Biochemist: The target is a bacterial RNA helicase.

Target sequence: MYTIKLMNEYLHGPIWIYDEDGYIRRKYPLIDNNEELQRLNEQARKLYDSFYSFDENDNACTFNEDEYKAAHKEMVEIIKKIIQKLEEINNNDFVIEDYITKDIVD

Starting nanobody, numbered sequentially: QVQLVESGGGVVQPGRSLRLSCAASGFTSLIDIMGWYRQAPGKQRELVASILVRYELDNYADSVKGRFTISRDNSKNTMYLQMNSLKPEDTAVYYCATFRRVRGTMYAYWGQGTQVTVSS

This is the structural model for those sequences.
Amino acid sequence: MYTIKLMNEYLHGPIWIYDEDGYIRRKYPLIDNNEELQRLNEQARKLYDSFYSFDENDNACTFNEDEYKAAHKEMVEIIKKIIQKLEEINNNDFVIEDYITKDIVD
Amino acid sequence: QVQLVESGGGVVQPGRSLRLSCAASGFTSLIDIMGWYRQAPGKQRELVASILVRYELDNYADSVKGRFTISRDNSKNTMYLQMNSLKPEDTAVYYCATFRRVRGTMYAYWGQGTQVTVSS
């Protein structure tokens, strides 16, 4: 059974695909060919990446925790749409592990 | 001393292809992310494509999906950007970049840039 992990990481959308042996898959046509999922994935990536800012010399970028916390509702709304779409296309192909929308203390 | 040197830019007609190269040297630790950015005159620099090195996962800006492919060659420590079906709006200076995470900070290293001009 494949696993779809939803996790935020700089310069990558929240959708991470793991095969049944636990290896990350670079291609997964069921998801890759779904235009709405790709749109939502890019939307979430852009939002998450927006919390990183470069210093004045472009040498370093740091994560703005306050902006992230303030935008949490917006991120959750995008992730919920992703989950809904994933459930619509799933036919016992994968399980979903959501590490973004939980109300667990960070 | 981390150094990034881009090559492969030029002037081409719309619909043609170019392959950019980025040779990286001087790294003493693992690079976390490699990527290509571009900047057109009067515009902000924008992400074109990236590789999360540990996972060998690539990502693309919507404007280039299906036309551009990022890749790397570990034996030569070189990153590539294959640019197909070029359009005038792809005209820009293209920069390669690498990012290294140290605790909560991502350190960026930039090349000098290579000009790509797409015109009829």
């Amino acid at each position: 059974m494949y696993t779809i992990k939803l996790m935020n990481e700089y310069l990558h959308g929240p959708i991470w695909i793991y095969d049944e042996d636990g290896y990350i898959r670079r291609k997964y046509p069921l998801i890759d060919n779904n235009e709405e999922l790709q749109r939502l994935n890019e939307q979430a990536r852009k939002l998450y990446d927006s919390f990183y800012s470069f210093d004045e010399n472009d040498n370093a970028c740091t994560f703005n925790e306050d902006e992230y916390k303030a935008a949490h509702k917006e991120m959750v709304e995008i992730i919920k749409k992703i989950i809904q779409k994933l459930e619509e296309i799933n036919n016992n192909d994968f399980v979903i592990e959501d590490y973004i929308t939980k109300d667990i203390v960070d | 001393q981390v150094q990034l040197v881009e090559s492969g830019g030029g002037v081409v007609q719309p619909g043609r292809s170019l392959r950019l190269s980025c040779a990286a040297s001087g790294f003493t630790s693992l690079i976390d992310i490699m990527g290509w950015y571009r900047q057109a005159p009067g515009k902000q620099r924008e992400l074109v494509a990236s590789i999360l090195v540990r996972y060998e996962l690539d990502n693309y800006a919507d404007s280039v999906k299906g036309r551009f492919t990022i890749s790397r060659d570990n034996s030569k420590n070189t990153m590539y950007l294959q640019m197909n079906s070029l359009k005038p709006e792809d005209t820009a200076v293209y920069y390669c970049a690498t990012f290294r995470r140290v605790r909560g900070t991502m350190y960026a290293y930039w090349g000098q840039g290579t000009q790509v001009t797409v015109s009829s």

Structural biologist: The structures and binding effects are all predictions, so experiments might show otherwise.

Biochemist: The binder's Ile33 touches target Leu11. Its Met106, in CDR3, lies against target Tyr10 and Cys61, with a backbone hydrogen bond to the latter. Is I33V+M106V a gain, a loss or neutral?

Structural biologist: A predicted loss. No reliable bound arrangement emerges, and the two mutations' effects can't be separated here.

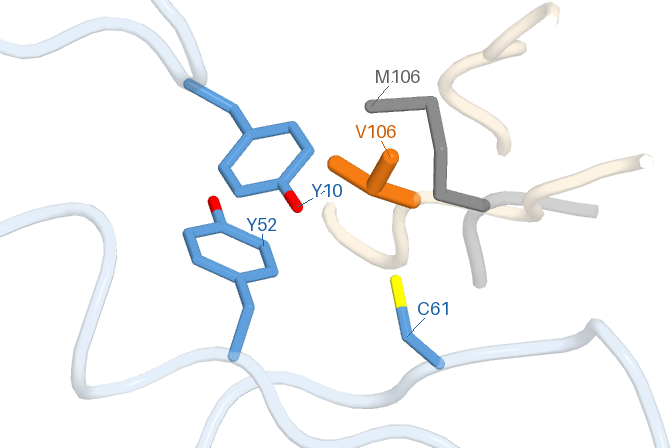
M106V, with the old side chain gray, the new one orange, and target Tyr10, Tyr52 and Cys61 blue. The close-ups each come from a single predicted structure, whose polar contacts are dashed; the text counts only contacts that most of the models share.

Biochemist: Phe99 in CDR3 rests against target Tyr10, Leu11 and Phe54. What's the verdict on F99M?

Structural biologist: No real predicted change, so Phe99 stays. Methionine keeps only the Phe54 contact, and two CDR2 contacts disappear. Its flexible, nonpolar chain may be an adequate substitute.

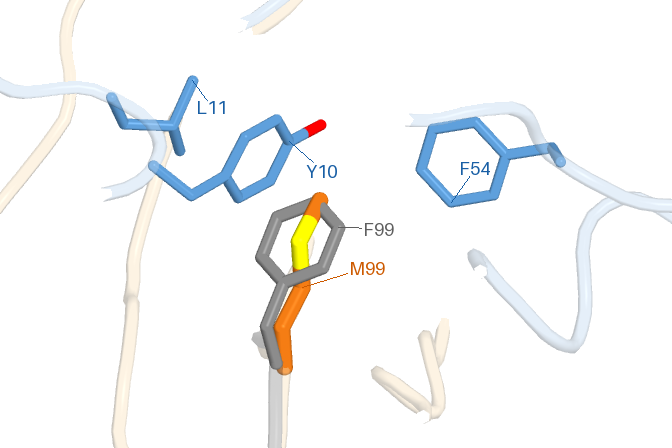
F99M beside target Tyr10, Leu11 and Phe54.

Biochemist: Back at binder Met106, against target Tyr10 and Cys61, is M106T favorable or unfavorable?

Structural biologist: Strongly unfavorable in the prediction, with no dependable placement. Threonine is short, polar and branched at its beta carbon, so it probably can't fill methionine's space.

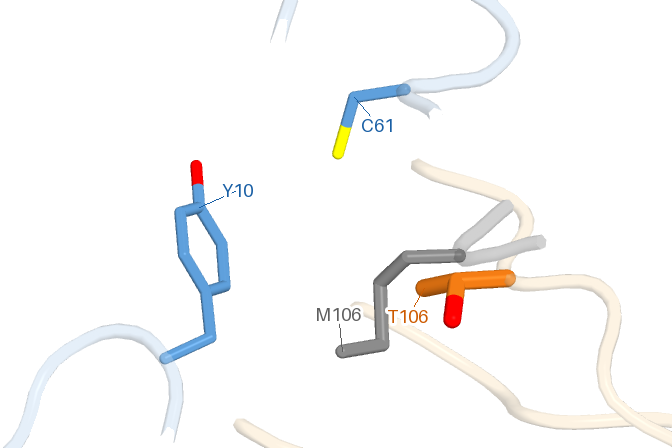
M106T overlaid on the earlier design's pose, with target Tyr10 and Cys61.

Biochemist: L52V+M106L changes that methionine along with CDR2's Leu52, which touches target His12 and Trp16. Is the effect positive, negative or null?

Structural biologist: Positive for predicted affinity, making this the running best. Val52 keeps only His12. Leu106 retains methionine's contacts and adds target Tyr52, suggesting a good fit among the aromatic rings, though neither mutation is isolated. Binder Tyr37 and Arg101 gain hydrogen bonds to target Tyr10 and Tyr52 respectively, while a salt bridge to target Asp58 is lost.

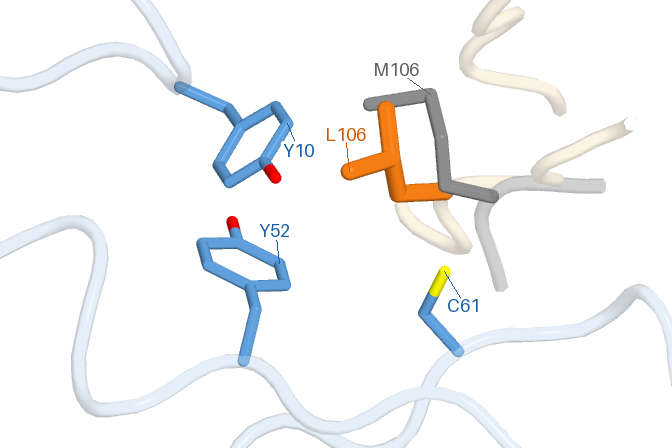
M106L among target Tyr10, Tyr52 and Cys61.

Biochemist: Does F99L, replacing the ring against target Tyr10, Leu11 and Phe54, give better affinity than the running best?

Structural biologist: No, much poorer predicted affinity, and no convincing complex. Since methionine is tolerated, shape may matter: leucine has neither its flexibility nor phenylalanine's flat face.

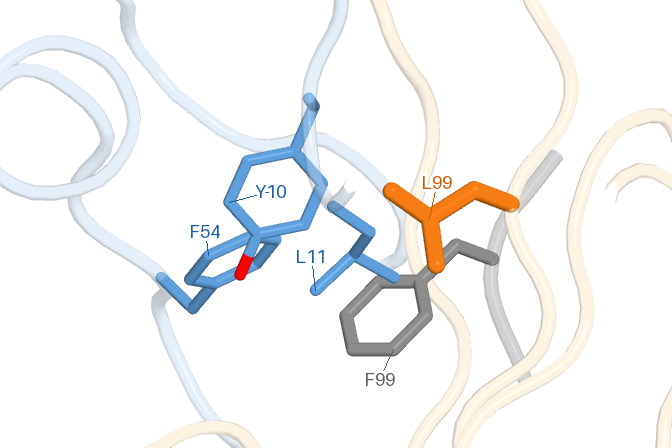
F99L with target Tyr10, Leu11 and Phe54.

Biochemist: L57H+F99Y alters the same phenylalanine plus CDR2's Leu57, which contacts target His12, Trp16, Ile24 and Arg26. Gain, loss or neutral?

Structural biologist: A large predicted loss, with the binding geometry uncertain. Both mutations add polar groups where nonpolar side chains pack, so either could be responsible.

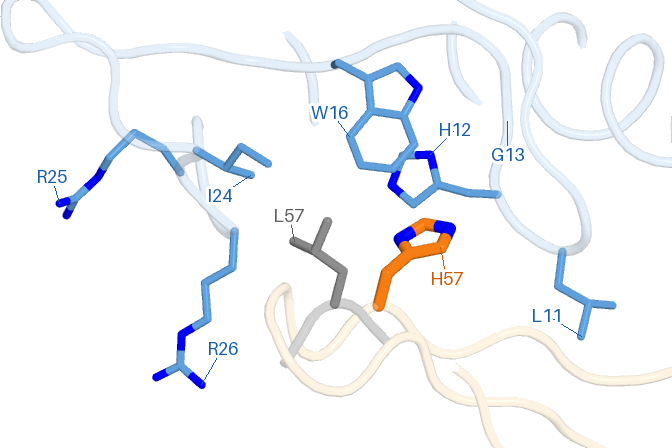
L57H with target residues including His12, Trp16, Ile24 and Arg26.

Biochemist: Binder Leu106 touches target Tyr10, Tyr52 and Cys61. What's the verdict on L106V?

Structural biologist: Much weaker predicted binding, without a trustworthy pose. Valine, like threonine, is short and beta-branched, suggesting this site needs the reach of leucine or methionine.

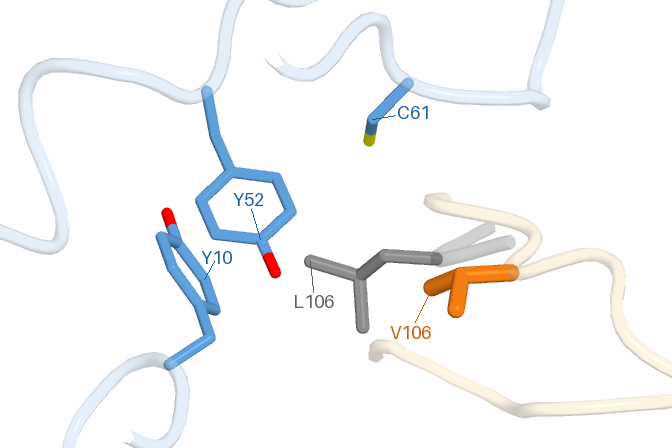
L106V overlaid on the earlier design's pose, with target Tyr10, Tyr52 and Cys61.

Biochemist: CDR2's Tyr55 lies on target Trp16 and Ile24, and binder Phe99 on target Tyr10, Leu11 and Phe54. Is Y55V+F99Y favorable or unfavorable?

Structural biologist: Predicted to be very unfavorable, with no clear docking. Both variants carrying Tyr99 fare badly, casting suspicion on its hydroxyl, but that mutation never appears alone.

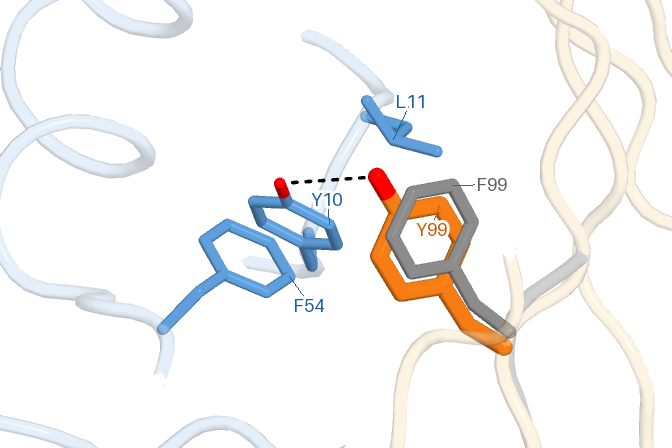
F99Y near target Tyr10, Leu11 and Phe54.

Biochemist: Binder Val52 touches target His12. Is the effect of V52D positive, negative or null?

Structural biologist: Positive, as modelled, and it joins the running best. Asp52 has no persistent target contact, and binder Ser50 stops packing against target Leu11, so the contacts don't explain the gain.

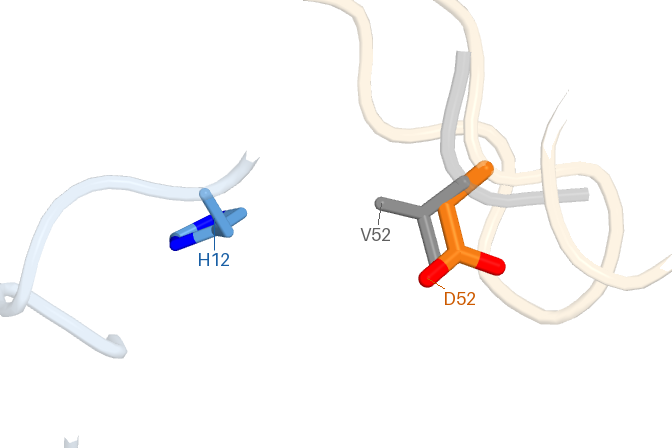
V52D beside target His12.

Biochemist: CDR3's Thr105 rests on target Ala60. Does T105E improve affinity?

Structural biologist: No, predicted affinity is poorer. Glutamate only grazes target Cys61. A long, charged side chain may be ill-suited to the small nonpolar contact with Ala60.

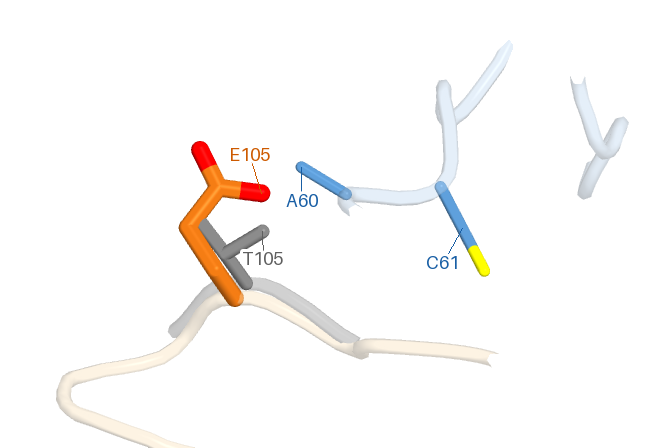
T105E with target Ala60 and Cys61.

Biochemist: The binder's Asn59, in CDR2, brushes target Leu11, Glu42 and Arg45. Is N59L a gain, a loss or neutral?

Structural biologist: A predicted gain, and it is carried forward. Leu59 packs against Leu11 and Arg45, although binder Leu57 loses target Ile24. Leucine probably suits Leu11 and the arginine's hydrocarbon stem better than an amide does.

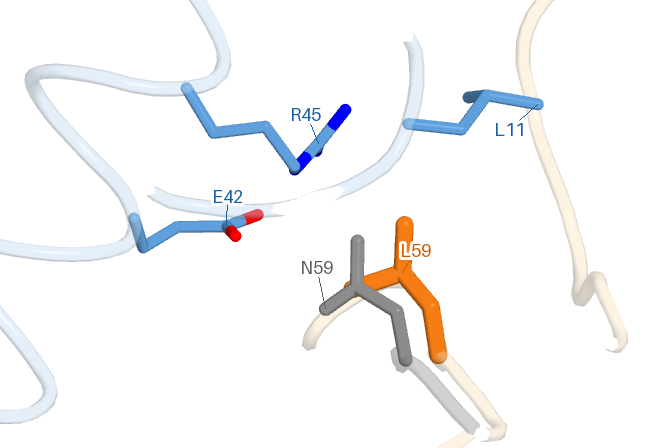
N59L among target Leu11, Glu42 and Arg45.

Biochemist: E56D+L59N changes that leucine and binder Glu56, which forms a salt bridge with target Arg26. What's the verdict?

Structural biologist: Much weaker computed binding. Asp56 keeps the bridge, while binder Asn59 again only skims its neighbors. Losing leucine's packing likely hurts, though the shorter acid may contribute.

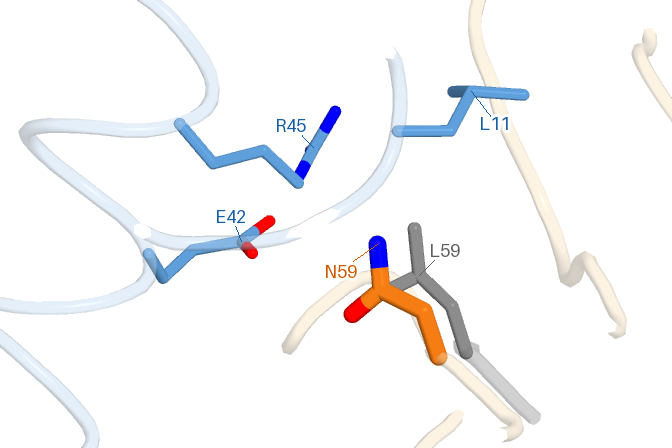
L59N with target Leu11, Glu42 and Arg45.

Biochemist: Binder Arg54 has no lasting target contact, while CDR3's Tyr109 lies against the target's Asn59. Is R54H+Y109Q favorable or unfavorable?

Structural biologist: Strongly unfavorable, by prediction. His54 also stays unengaged, Gln109 hardly reaches target Asn59, and binder Ala108 loses a hydrogen bond to that residue. The ring may brace this stretch, but R54H could matter too.

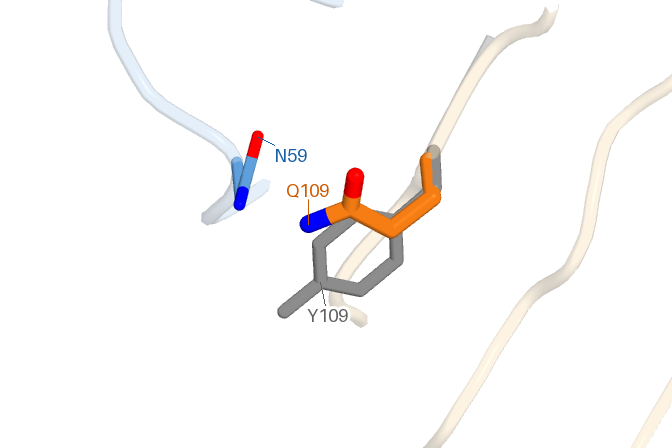
Y109Q beside target Asn59.

Biochemist: CDR3's Arg101 makes a salt bridge with target Glu9 and a hydrogen bond to target Tyr52. Is R101L positive, negative or null?

Structural biologist: About null in the prediction, so Arg101 stays. Leucine packs against Glu9 instead. The polar bonds may barely repay the cost of shedding water.

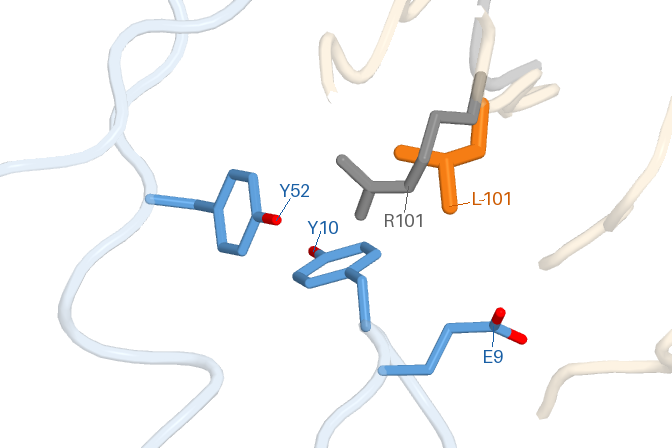
R101L with target Glu9, Tyr10 and Tyr52.

Biochemist: Binder Ser50 grazes target Leu11. Binder Ala108 touches target Phe54 and hydrogen-bonds through its backbone to target Asn59. Does S50F+A108E beat the running best?

Structural biologist: No, expected affinity is far poorer, and the binder can't be placed reliably. Either larger side chain might crowd the interface.

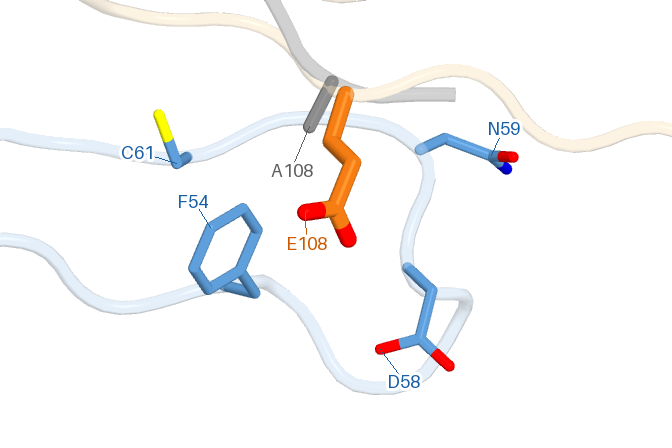
A108E near target Phe54, Asp58, Asn59 and Cys61.

Biochemist: CDR1's Ile33 contacts target Leu11. Is I33V alone a gain, a loss or neutral?

Structural biologist: Neutral, as predicted, and Ile33 stays. Valine scarcely reaches Leu11, so this contact seems dispensable. That points toward M106V in the first trial, although the background differs.

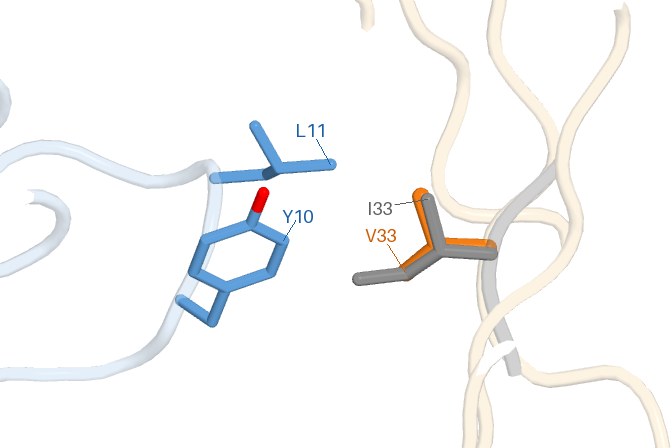
I33V beside target Tyr10 and Leu11.

Biochemist: Binder Tyr107 lies on target Asn59 and Ala60, and binder Tyr109 on that same asparagine. Is Y107D+Y109A favorable or unfavorable?

Structural biologist: Unfavorable for predicted binding. Both replacements only brush the asparagine, and binder Arg101 and Ala108 each lose a hydrogen bond, though binder Thr105 gains one. Reduced aromatic cover over this target loop is a plausible cause.

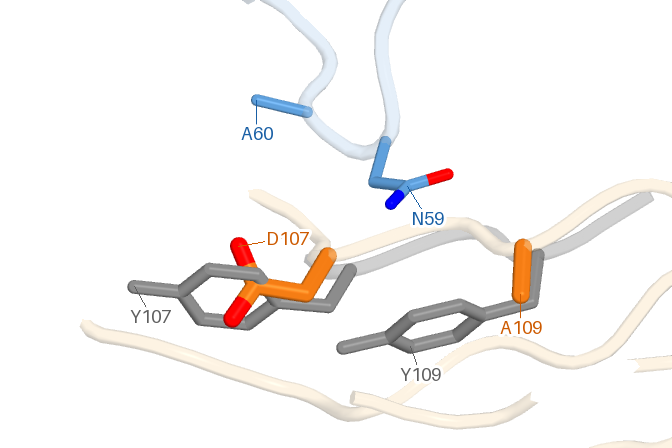
Y107D+Y109A with target Asn59 and Ala60.

Biochemist: Binder Leu59 sits against target Leu11 and Arg45. Is L59Y positive, negative or null?

Structural biologist: Strongly negative, as computed. Tyrosine hydrogen-bonds to target Glu42 and Arg45 but leaves Leu11. Binder Ala108 swaps its backbone bonds to target Asn59 for one to Asp58, suggesting that the larger ring shifts the binder.

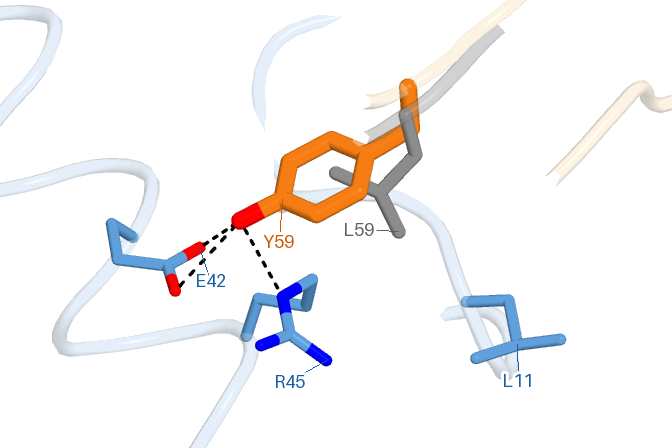
L59Y among target Leu11, Glu42 and Arg45.

Biochemist: Which design is best overall?

Structural biologist: The one carrying L52D+N59L+M106L. It is predicted to bind far better than the start, with a confidently modelled interface.

Final sequence: QVQLVESGGGVVQPGRSLRLSCAASGFTSLIDIMGWYRQAPGKQRELVASIDVRYELDLYADSVKGRFTISRDNSKNTMYLQMNSLKPEDTAVYYCATFRRVRGTLYAYWGQGTQVTVSS

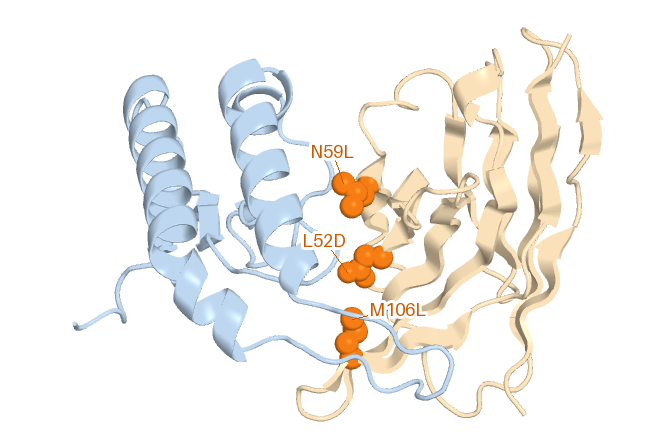
The final complex, target pale blue and binder pale orange, with side chains that differ from the start as orange spheres.

Biochemist: What does this target want from a binder?

Structural biologist: The predictions favor well-shaped nonpolar packing around target Tyr10, Leu11, Tyr52 and Phe54. On the binder, that means leucine at 106 and 59, and phenylalanine at 99, where methionine is tolerated. They also favor keeping CDR3's backbone bonds to target Asn59 and Cys61, threonine over glutamate at binder position 105, and aspartate at 52, for unclear reasons.

Paired mutations suggest, less firmly, keeping binder Tyr55 and Leu57 against target Trp16, and a small Ala108 between Tyr107 and Tyr109. Binder Ile33 and Arg101 look more forgiving.

The predictions argue against short, beta-branched residues at 106, leucine and possibly tyrosine at 99, and tyrosine at 59, despite the hydrogen bonds it makes.